The target is a glyoxalase family protein from Pediococcus: MNIREIDHITLTVADVARSERFYHEVFDMPILTDAPYPGVRAGKQRIYFTTKETQPAIAPAQPTSGSIALSLVAKNPMNEIVNHLKSYFVEIVDEPKQRQGTHGKVQSLLIKDPDGNVVEVANY

The starting binder is a nanobody of 118 residues: EVQLVESGGGLVQPGGSLTLSCAASGFTVSNYHMAWYRQAPGKKRELVAGIFIDGSPLYMDSVKGRFTISRDNAKNSVYLQMNSLRAEDTAVYYCAAREKYDPDYSYWGQGTLVTVSS

Predicted starting complex, target first:
Amino acid sequence: MNIREIDHITLTVADVARSERFYHEVFDMPILTDAPYPGVRAGKQRIYFTTKETQPAIAPAQPTSGSIALSLVAKNPMNEIVNHLKSYFVEIVDEPKQRQGTHGKVQSLLIKDPDGNVVEVANY
Amino acid sequence: EVQLVESGGGLVQPGGSLTLSCAASGFTVSNYHMAWYRQAPGKKRELVAGIFIDGSPLYMDSVKGRFTISRDNAKNSVYLQMNSLRAEDTAVYYCAAREKYDPDYSYWGQGTLVTVSS
């Protein structure tokens, strides 16, 4: 077995359109228009959105909103990330500091998305 | 019923001051991020200042140092103290409330007109 990368993830959310708008506007993630499920494009990966009511026949055991944490790598320097989040009135729940990323040390901050999922925004 | 009611707008001369008030009913302001937006004729509505649930203020660069946002939980109200007013501050000012993580505002006021002119 040789796994190269994550292809996509699916989030359980309260409101698909709200989540699409948040990720699209705050992170400049294009809304998917030619995909099997609603969602956004995050670099080379996709984030799909479902609700508790729209789960597929084979679903996660606990399709719960607000239950995930994810980390996003931005190419922007941290001051630009902070100013951008402020212009959308997004609360920074943990201020920028050095953290350990997958590929070494990063500068990163934490926010919450509309369902309360933790989102780290990191710059190497 | 939920309402946000702005007051305190009016005509002032450049360099003058005004205090805008936003009285909320039907919800508790301390459970929401509260913001002031403004819209000048022919322009899009823009964020001016906000106060997060934890009480931390945020100011856009165009008003930093001149405007002060505050919240009075006992009166369920938010205020915008506007000092050193300029002609470019002329706009209809709106109070808005947003849930902690929601990108959409749950409630908007009707607006109060501020005119800065000689």
């Amino acid at each position: 077995m040789n796994i190269r990368e994550i292809d996509h993830i699916t989030l359980t959310v309260a409101d698909v359109a709200r989540s699409e708008r948040f990720y699209h506007e705050v992170f400049d993630m294009p809304i998917l228009t030619d995909a099997p499920y609603p969602g956004v494009r995050a670099g080379k990966q996709r984030i799909y959105f479902t609700t508790k009511e729209t789960q597929p026949a084979i679903a996660p055991a606990q399709p719960t909103s607000g239950s995930i944490a994810l980390s996003l790598v931005a190419k922007n320097p941290m001051n630009e990330i902070v100013n951008h989040l402020k212009s959308y009135f997004v609360e920074i729940v943990d201020e920028p500091k050095q953290r350990q990323g997958t590929h070494g040390k990063v500068q990163s901050l934490l926010i919450k998305d509309p369902d309360g999922n933790v989102v780290e925004v990191a710059n190497y | 019923e939920v309402q946000l009611v702005e007051s305190g707008g009016g005509l002032v001369q450049p360099g003058g001051s005004l205090t805008l008030s936003c009285a909320a009913s039907g919800f508790t302001v301390s459970n929401y991020h509260m913001a002031w937006y403004r819209q000048a004729p022919g322009k899009k509505r823009e964020l001016v200042a906000g106060i997060f649930i934890d009480g931390s203020p945020l100011y856009m660069d165009s008003v930093k140092g001149r405007f002060t946002i505050s919240r009075d939980n006992a009166k369920n109200s938010v205020y915008l103290q506007m000092n050193s007013l300029r002609a470019e501050d002329t706009a209809v000012y709106y109070c808005a409330a947003r849930e902690k993580y929601d990108p959409d505002y749950s409630y908007w006021g009707q607006g109060t007109l501020v005119t800065v002119s000689s």

The site centres on a target loop bearing F89, V90 and E91, just after helical K86, S87 and Y88. It also takes in helical R18, R21, F22, E25 and V26, and the stretch from K112 to G116. Numbering runs sequentially along each chain, with no antibody scheme. Every structure and every effect on binding here comes from computation, not experiment. Each variant is built on the best design so far, the incumbent.

Suppose we introduce K100Q in the binder's CDR3: what happens to binding? Predicted binding increases, and this variant becomes the incumbent. The start has no reliable placement on the target, whereas the variant settles with Q100 just brushing target E91. So faint a contact does not explain the gain.

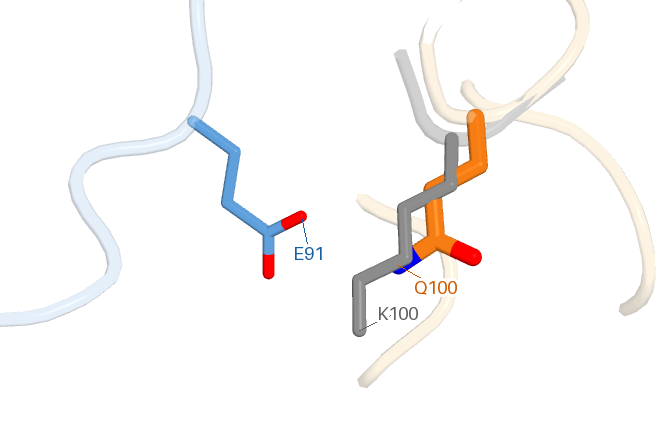
The K100Q swap is shown near target E91, with the old side chain gray, the new one orange and the target blue. These views use one predicted model apiece and draw its polar contacts as dashes; the discussion ignores those that don't recur across predictions.

Would the A35W variant bind less well than the incumbent? Yes, it is predicted to bind far less well. A35, in CDR1, rests against target F89, and with tryptophan there the binder has no clear pose. A large indole probably cannot fit where a methyl group meets the ring.

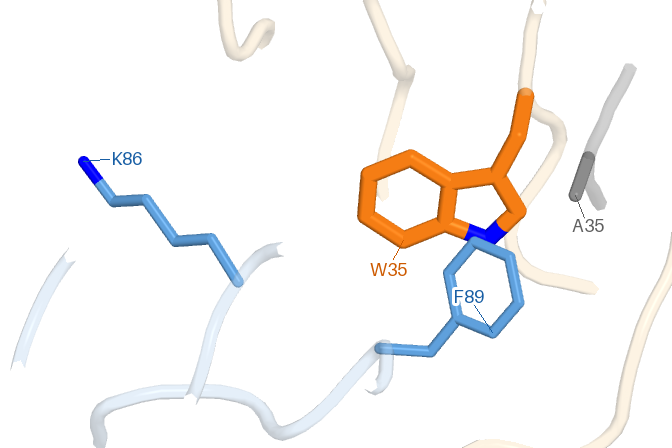
The A35W swap is shown with target K86 and F89.

How does the Y105F variant compare with the incumbent? Its modelled binding is far weaker. Y105, in CDR3, only grazes target F89, yet removing its hydroxyl leaves no dependable complex. The target contacts do not account for a loss this large.

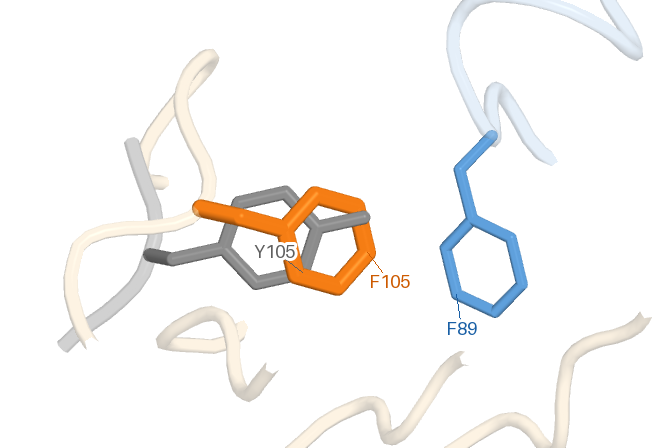
The Y105F swap is shown beside target F89.

What happens if we introduce G50N in CDR2? Predicted binding falls sharply. G50 lies just within reach of target F89, and the asparagine variant has no settled placement. Glycine may matter here because, lacking a side chain, it leaves room for the ring.

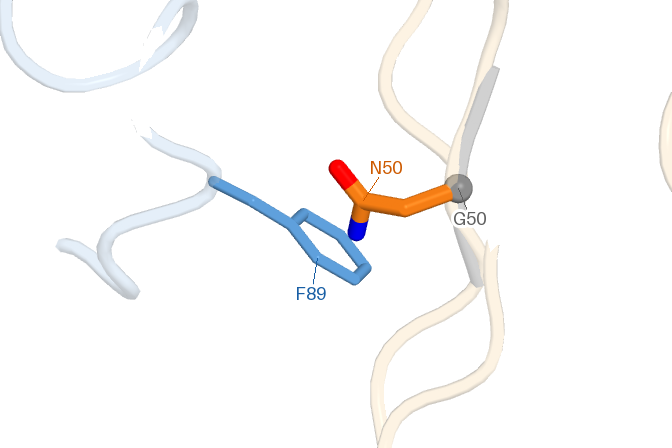
The G50N variant is laid onto the earlier design's pose, with target F89 drawn.

Would a variant combining N31S, F52R and D104R bind less well? Yes, far less well, by prediction. In the incumbent, N31 has no steady partner, F52 lies against target F89, V90 and E91, and D104 forms a salt bridge with target R21. The variant cannot be placed reliably. Lost aromatic packing or repulsion from target R21 could each be responsible, but the swaps cannot be judged separately.

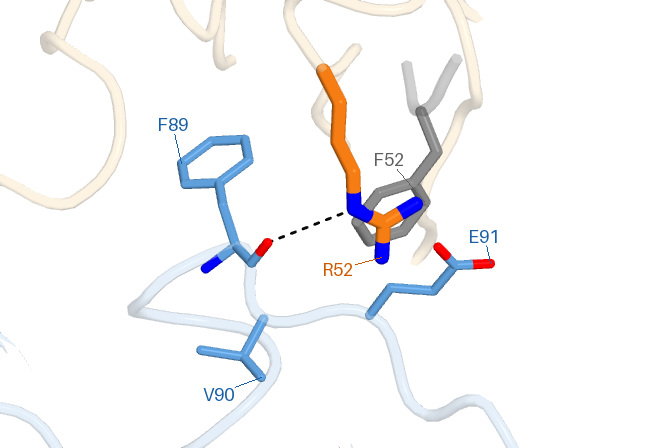
The F52R swap is shown with target F89, V90 and E91.

How does Q100R bind compared with the incumbent? It is predicted to bind about as well, so Q100 stays. Arginine turns a glancing contact with target E91 into a salt bridge, whose benefit may be offset by the cost of shedding water. Since arginine is tolerated, positive charge alone seems unlikely to explain the poorer showing of lysine here.

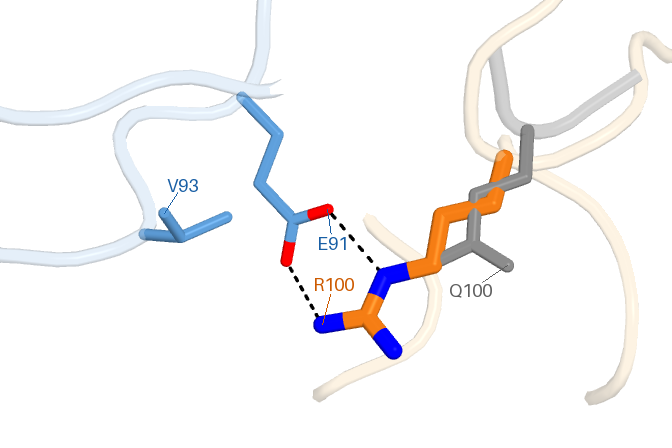
The Q100R swap is shown with target E91 and V93.

If we introduce P103R in CDR3, what happens to binding? Computed binding drops steeply. P103 nestles against target R18, F22 and P114, while the arginine variant finds no convincing pose. A long, positive side chain probably suits neither the nonpolar surface nor the target arginines that border it.

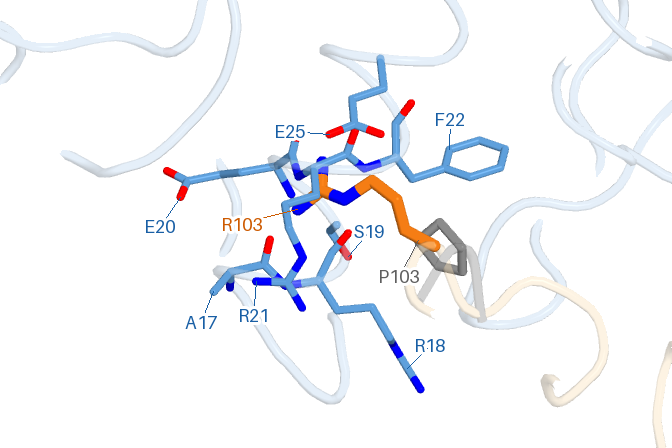
The P103R variant is laid onto the earlier design's pose, with target residues including R18, R21, F22 and E25.

Would M34F, F52R and Y101V together weaken binding? Yes, the predicted loss is large. In the incumbent, M34 skims target F89, F52 covers the target loop from F89 to E91, and Y101 leans on target K112 and P114. No reliable pose survives the swaps. Both variants containing F52R fare badly, which casts suspicion on that swap without isolating it.

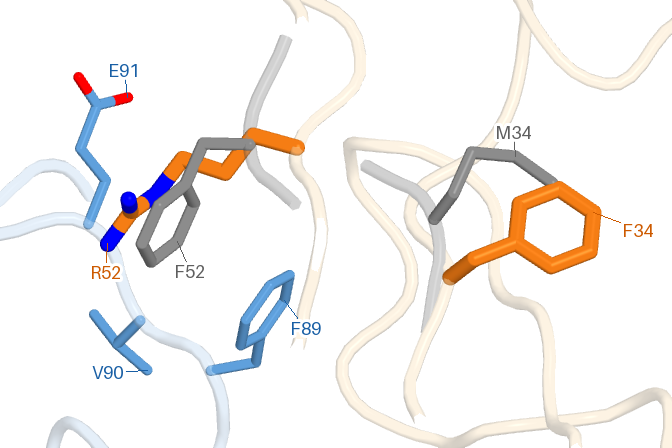
The F52R and M34F swaps are shown with target F89, V90 and E91.

How does the G50V variant compare? It is expected to bind far more weakly than the incumbent. Glycine's slight contact with target F89 gives way to an uncertain placement. Nonpolar valine fails as polar asparagine does, suggesting a problem of space or backbone shape more than polarity.

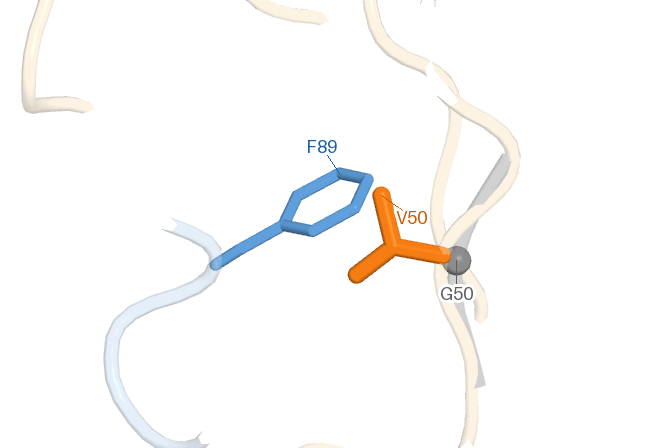
The G50V variant is laid onto the earlier design's pose, beside target F89.

Suppose we introduce D54S in CDR2: what happens? Predicted binding increases, and S54 joins Q100 in the incumbent. D54 holds a negative charge close to target E91, whereas serine makes a hydrogen bond to it, so a repulsion plausibly becomes an attraction. The wider interface shifts too. Binder L58 and M60 gain packing against target F89 and K86 respectively, while binder R98 and P103 lose theirs against target F89 and F22. The salt bridge from binder D102 to target R18 also goes.

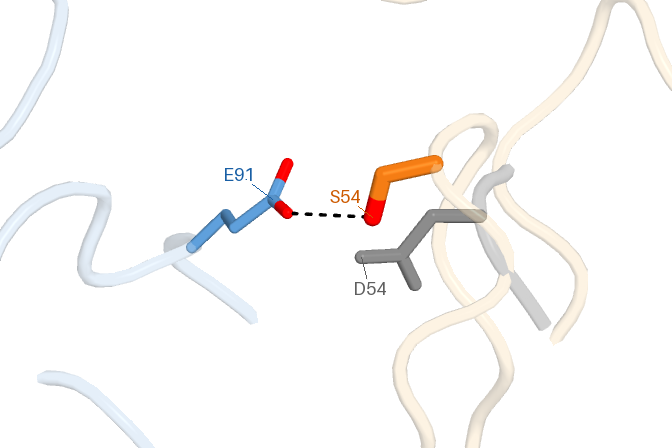
The D54S swap is shown with target E91.

With S54 in place, would G50V bind less well than the incumbent? Yes, far less well in the prediction. G50 still makes only light contact with target F89, and valine again leaves the pose unresolved. The apparent need for glycine persists despite the change nearby.

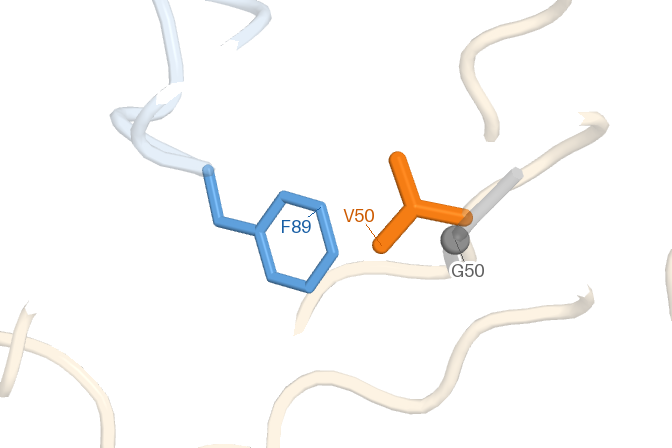
The G50V swap is shown with target F89.

How does Y101F, in CDR3, compare with the incumbent? Modelled binding is about the same, and Y101 stays. Tyrosine sits against target P114 and G116, and phenylalanine reaches target K112 and D113 as well. The shared ring probably does the useful work, and touching more residues need not improve a design.

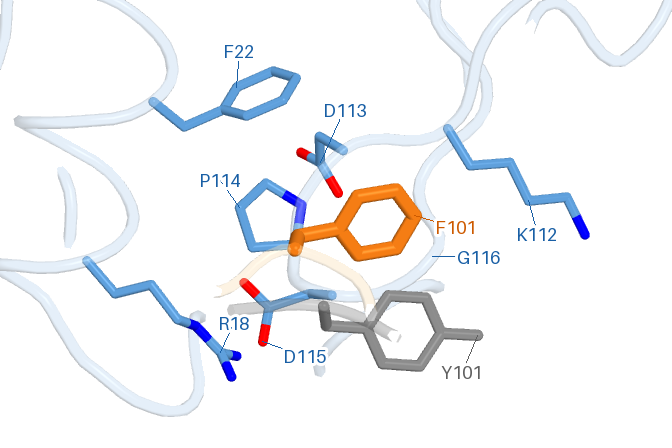
The Y101F swap is shown with target R18, F22 and the stretch from K112 to G116.

What happens to binding if we introduce P103I? It is predicted to increase, and I103 is carried forward. Proline by now rests on target R18, whereas isoleucine lies against target R21 and F22. Binder R98 also regains its packing on target F89 and forms a hydrogen bond to the backbone of target Y88. A branched hydrocarbon seems to suit this patch as arginine does not, though freeing the backbone from proline's ring may also help.

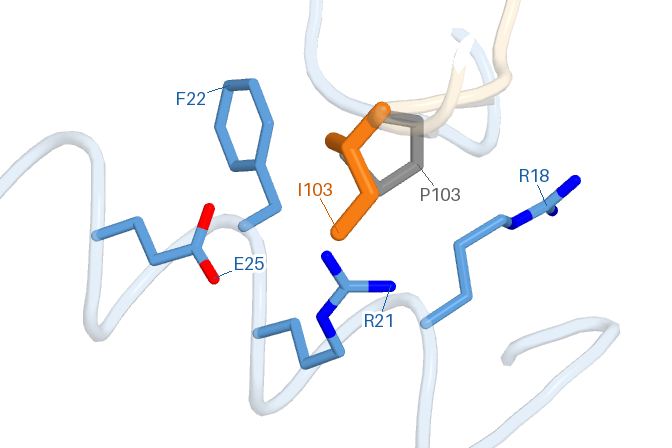
The P103I swap is shown with target R18, R21, F22 and E25.

Would a variant with H33D, I103L and D104E bind less well? No, it is predicted to bind better, and all three swaps enter the incumbent. D33 lies against target F89, as histidine does before the swap. L103 keeps target F22 and trades target R21 for E25, V26 and Y88. E104 retains the salt bridge to target R21 and adds packing against it. Elsewhere, binder Y101 gains contact with target K112, and binder Y105 stops packing against target F89. Leucine's fit among nonpolar side chains is a plausible cause, but no single swap can be credited.

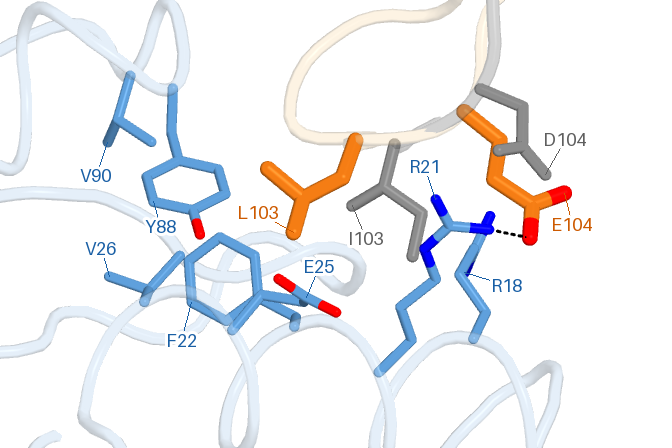
The I103L and D104E swaps are shown with target R18, R21, F22, E25, V26, Y88 and V90.

How does the E104I variant compare? It is computed to bind much as the incumbent does, so E104 remains. Isoleucine loses the salt bridge but still lies along target R21, suggesting that the charge pair adds little overall.

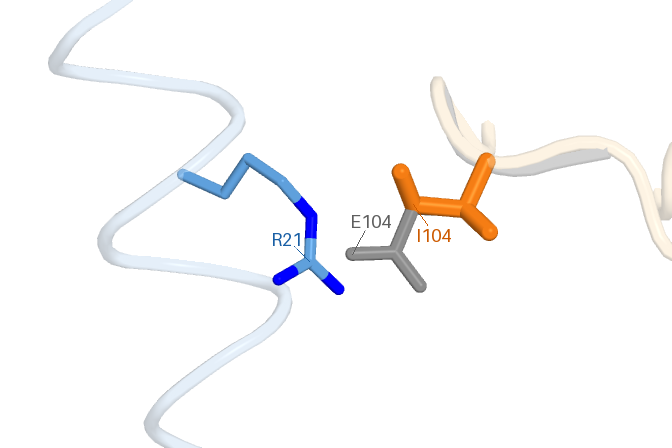
The E104I swap is shown with target R21.

If we introduce G50R, what happens? Predicted binding decreases greatly. Glycine sits at the edge of target F89, and with arginine there is no trustworthy pose. Polar, nonpolar and charged replacements all fail, consistent with a space too tight for them.

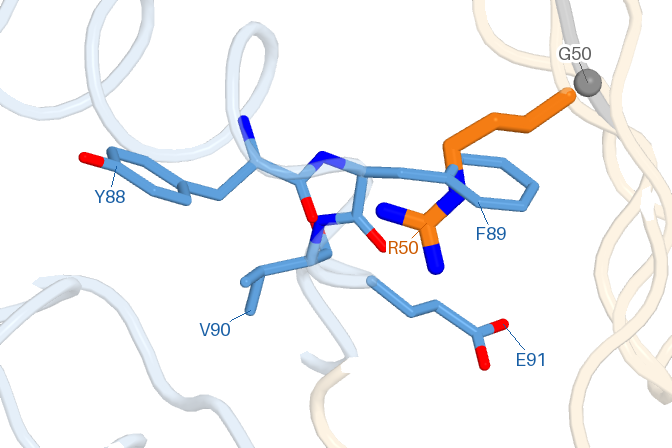
The G50R variant is laid onto the earlier design's pose, with target Y88, F89, V90 and E91.

Would E104L bind less well than the incumbent? No, it is expected to bind about as well, and the incumbent stands. Leucine keeps the packing against target R21 without the salt bridge, and binder L103 now meets that arginine too. Contact with the arginine's hydrocarbon stem may serve as well as pairing with its charge.

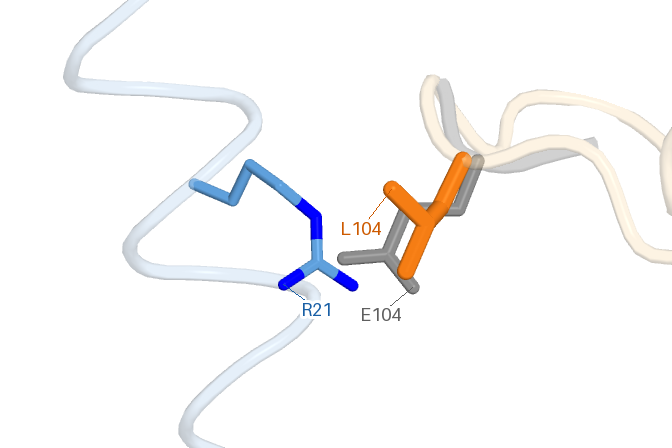
The E104L swap is shown beside target R21.

How does E104G compare with the incumbent? Predicted binding is about the same, so E104 is kept. Glycine gives up the salt bridge and scarcely reaches target R21, although binder L103 again gains contact there. Since even removing the side chain is tolerated, it probably contributes little, or its neighbour compensates.

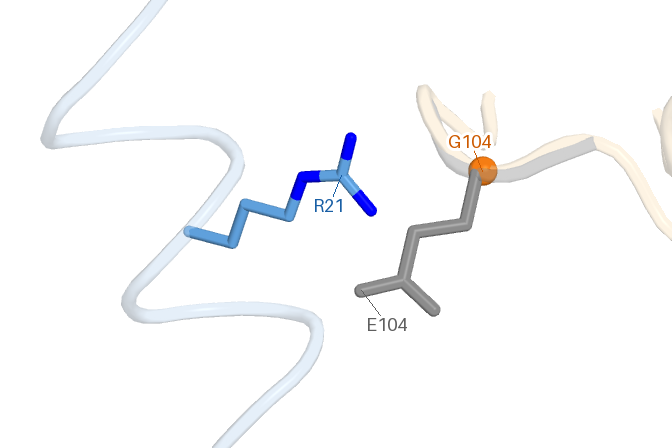
The E104G swap is shown near target R21.

The best design overall differs from the start by H33D, D54S, K100Q, P103L and D104E, and is predicted to bind far better: EVQLVESGGGLVQPGGSLTLSCAASGFTVSNYDMAWYRQAPGKKRELVAGIFISGSPLYMDSVKGRFTISRDNAKNSVYLQMNSLRAEDTAVYYCAAREQYDLEYSYWGQGTLVTVSS

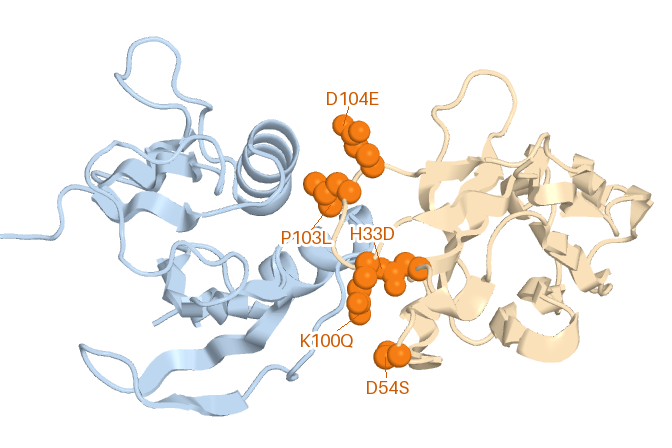
The whole final complex is shown with the target pale blue, the binder pale orange and the side chains that differ from the start as orange spheres.

What, then, does this target want from a binder? The predictions favor a close fit around target F89, supplied by binder D33, A35, L47, F52, L58 and R98, with R98 also hydrogen bonding to the backbone of target Y88 and F89. They favor keeping alanine at binder position 35 and glycine at 50, where every larger replacement tried does badly. Aromatic F52 looks worth keeping, although it is never changed alone. Tyrosine is preferred to phenylalanine at 105, and glutamine or arginine to lysine at 100, for reasons the contacts leave open.

Around that core, the predictions favor a small, neutral hydrogen bonding group at binder position 54, facing target E91, and a branched nonpolar side chain at 103, against target F22. Either tyrosine or phenylalanine serves at 101. The binder's framework also takes part, with M60 and D61 meeting target K86. The choices to avoid are bulk at 35 or 50, negative charge at 54 and arginine at 103. Salt bridges from binder positions 100 and 104 appear optional, since gaining the former or losing the latter leaves predicted binding about where it is.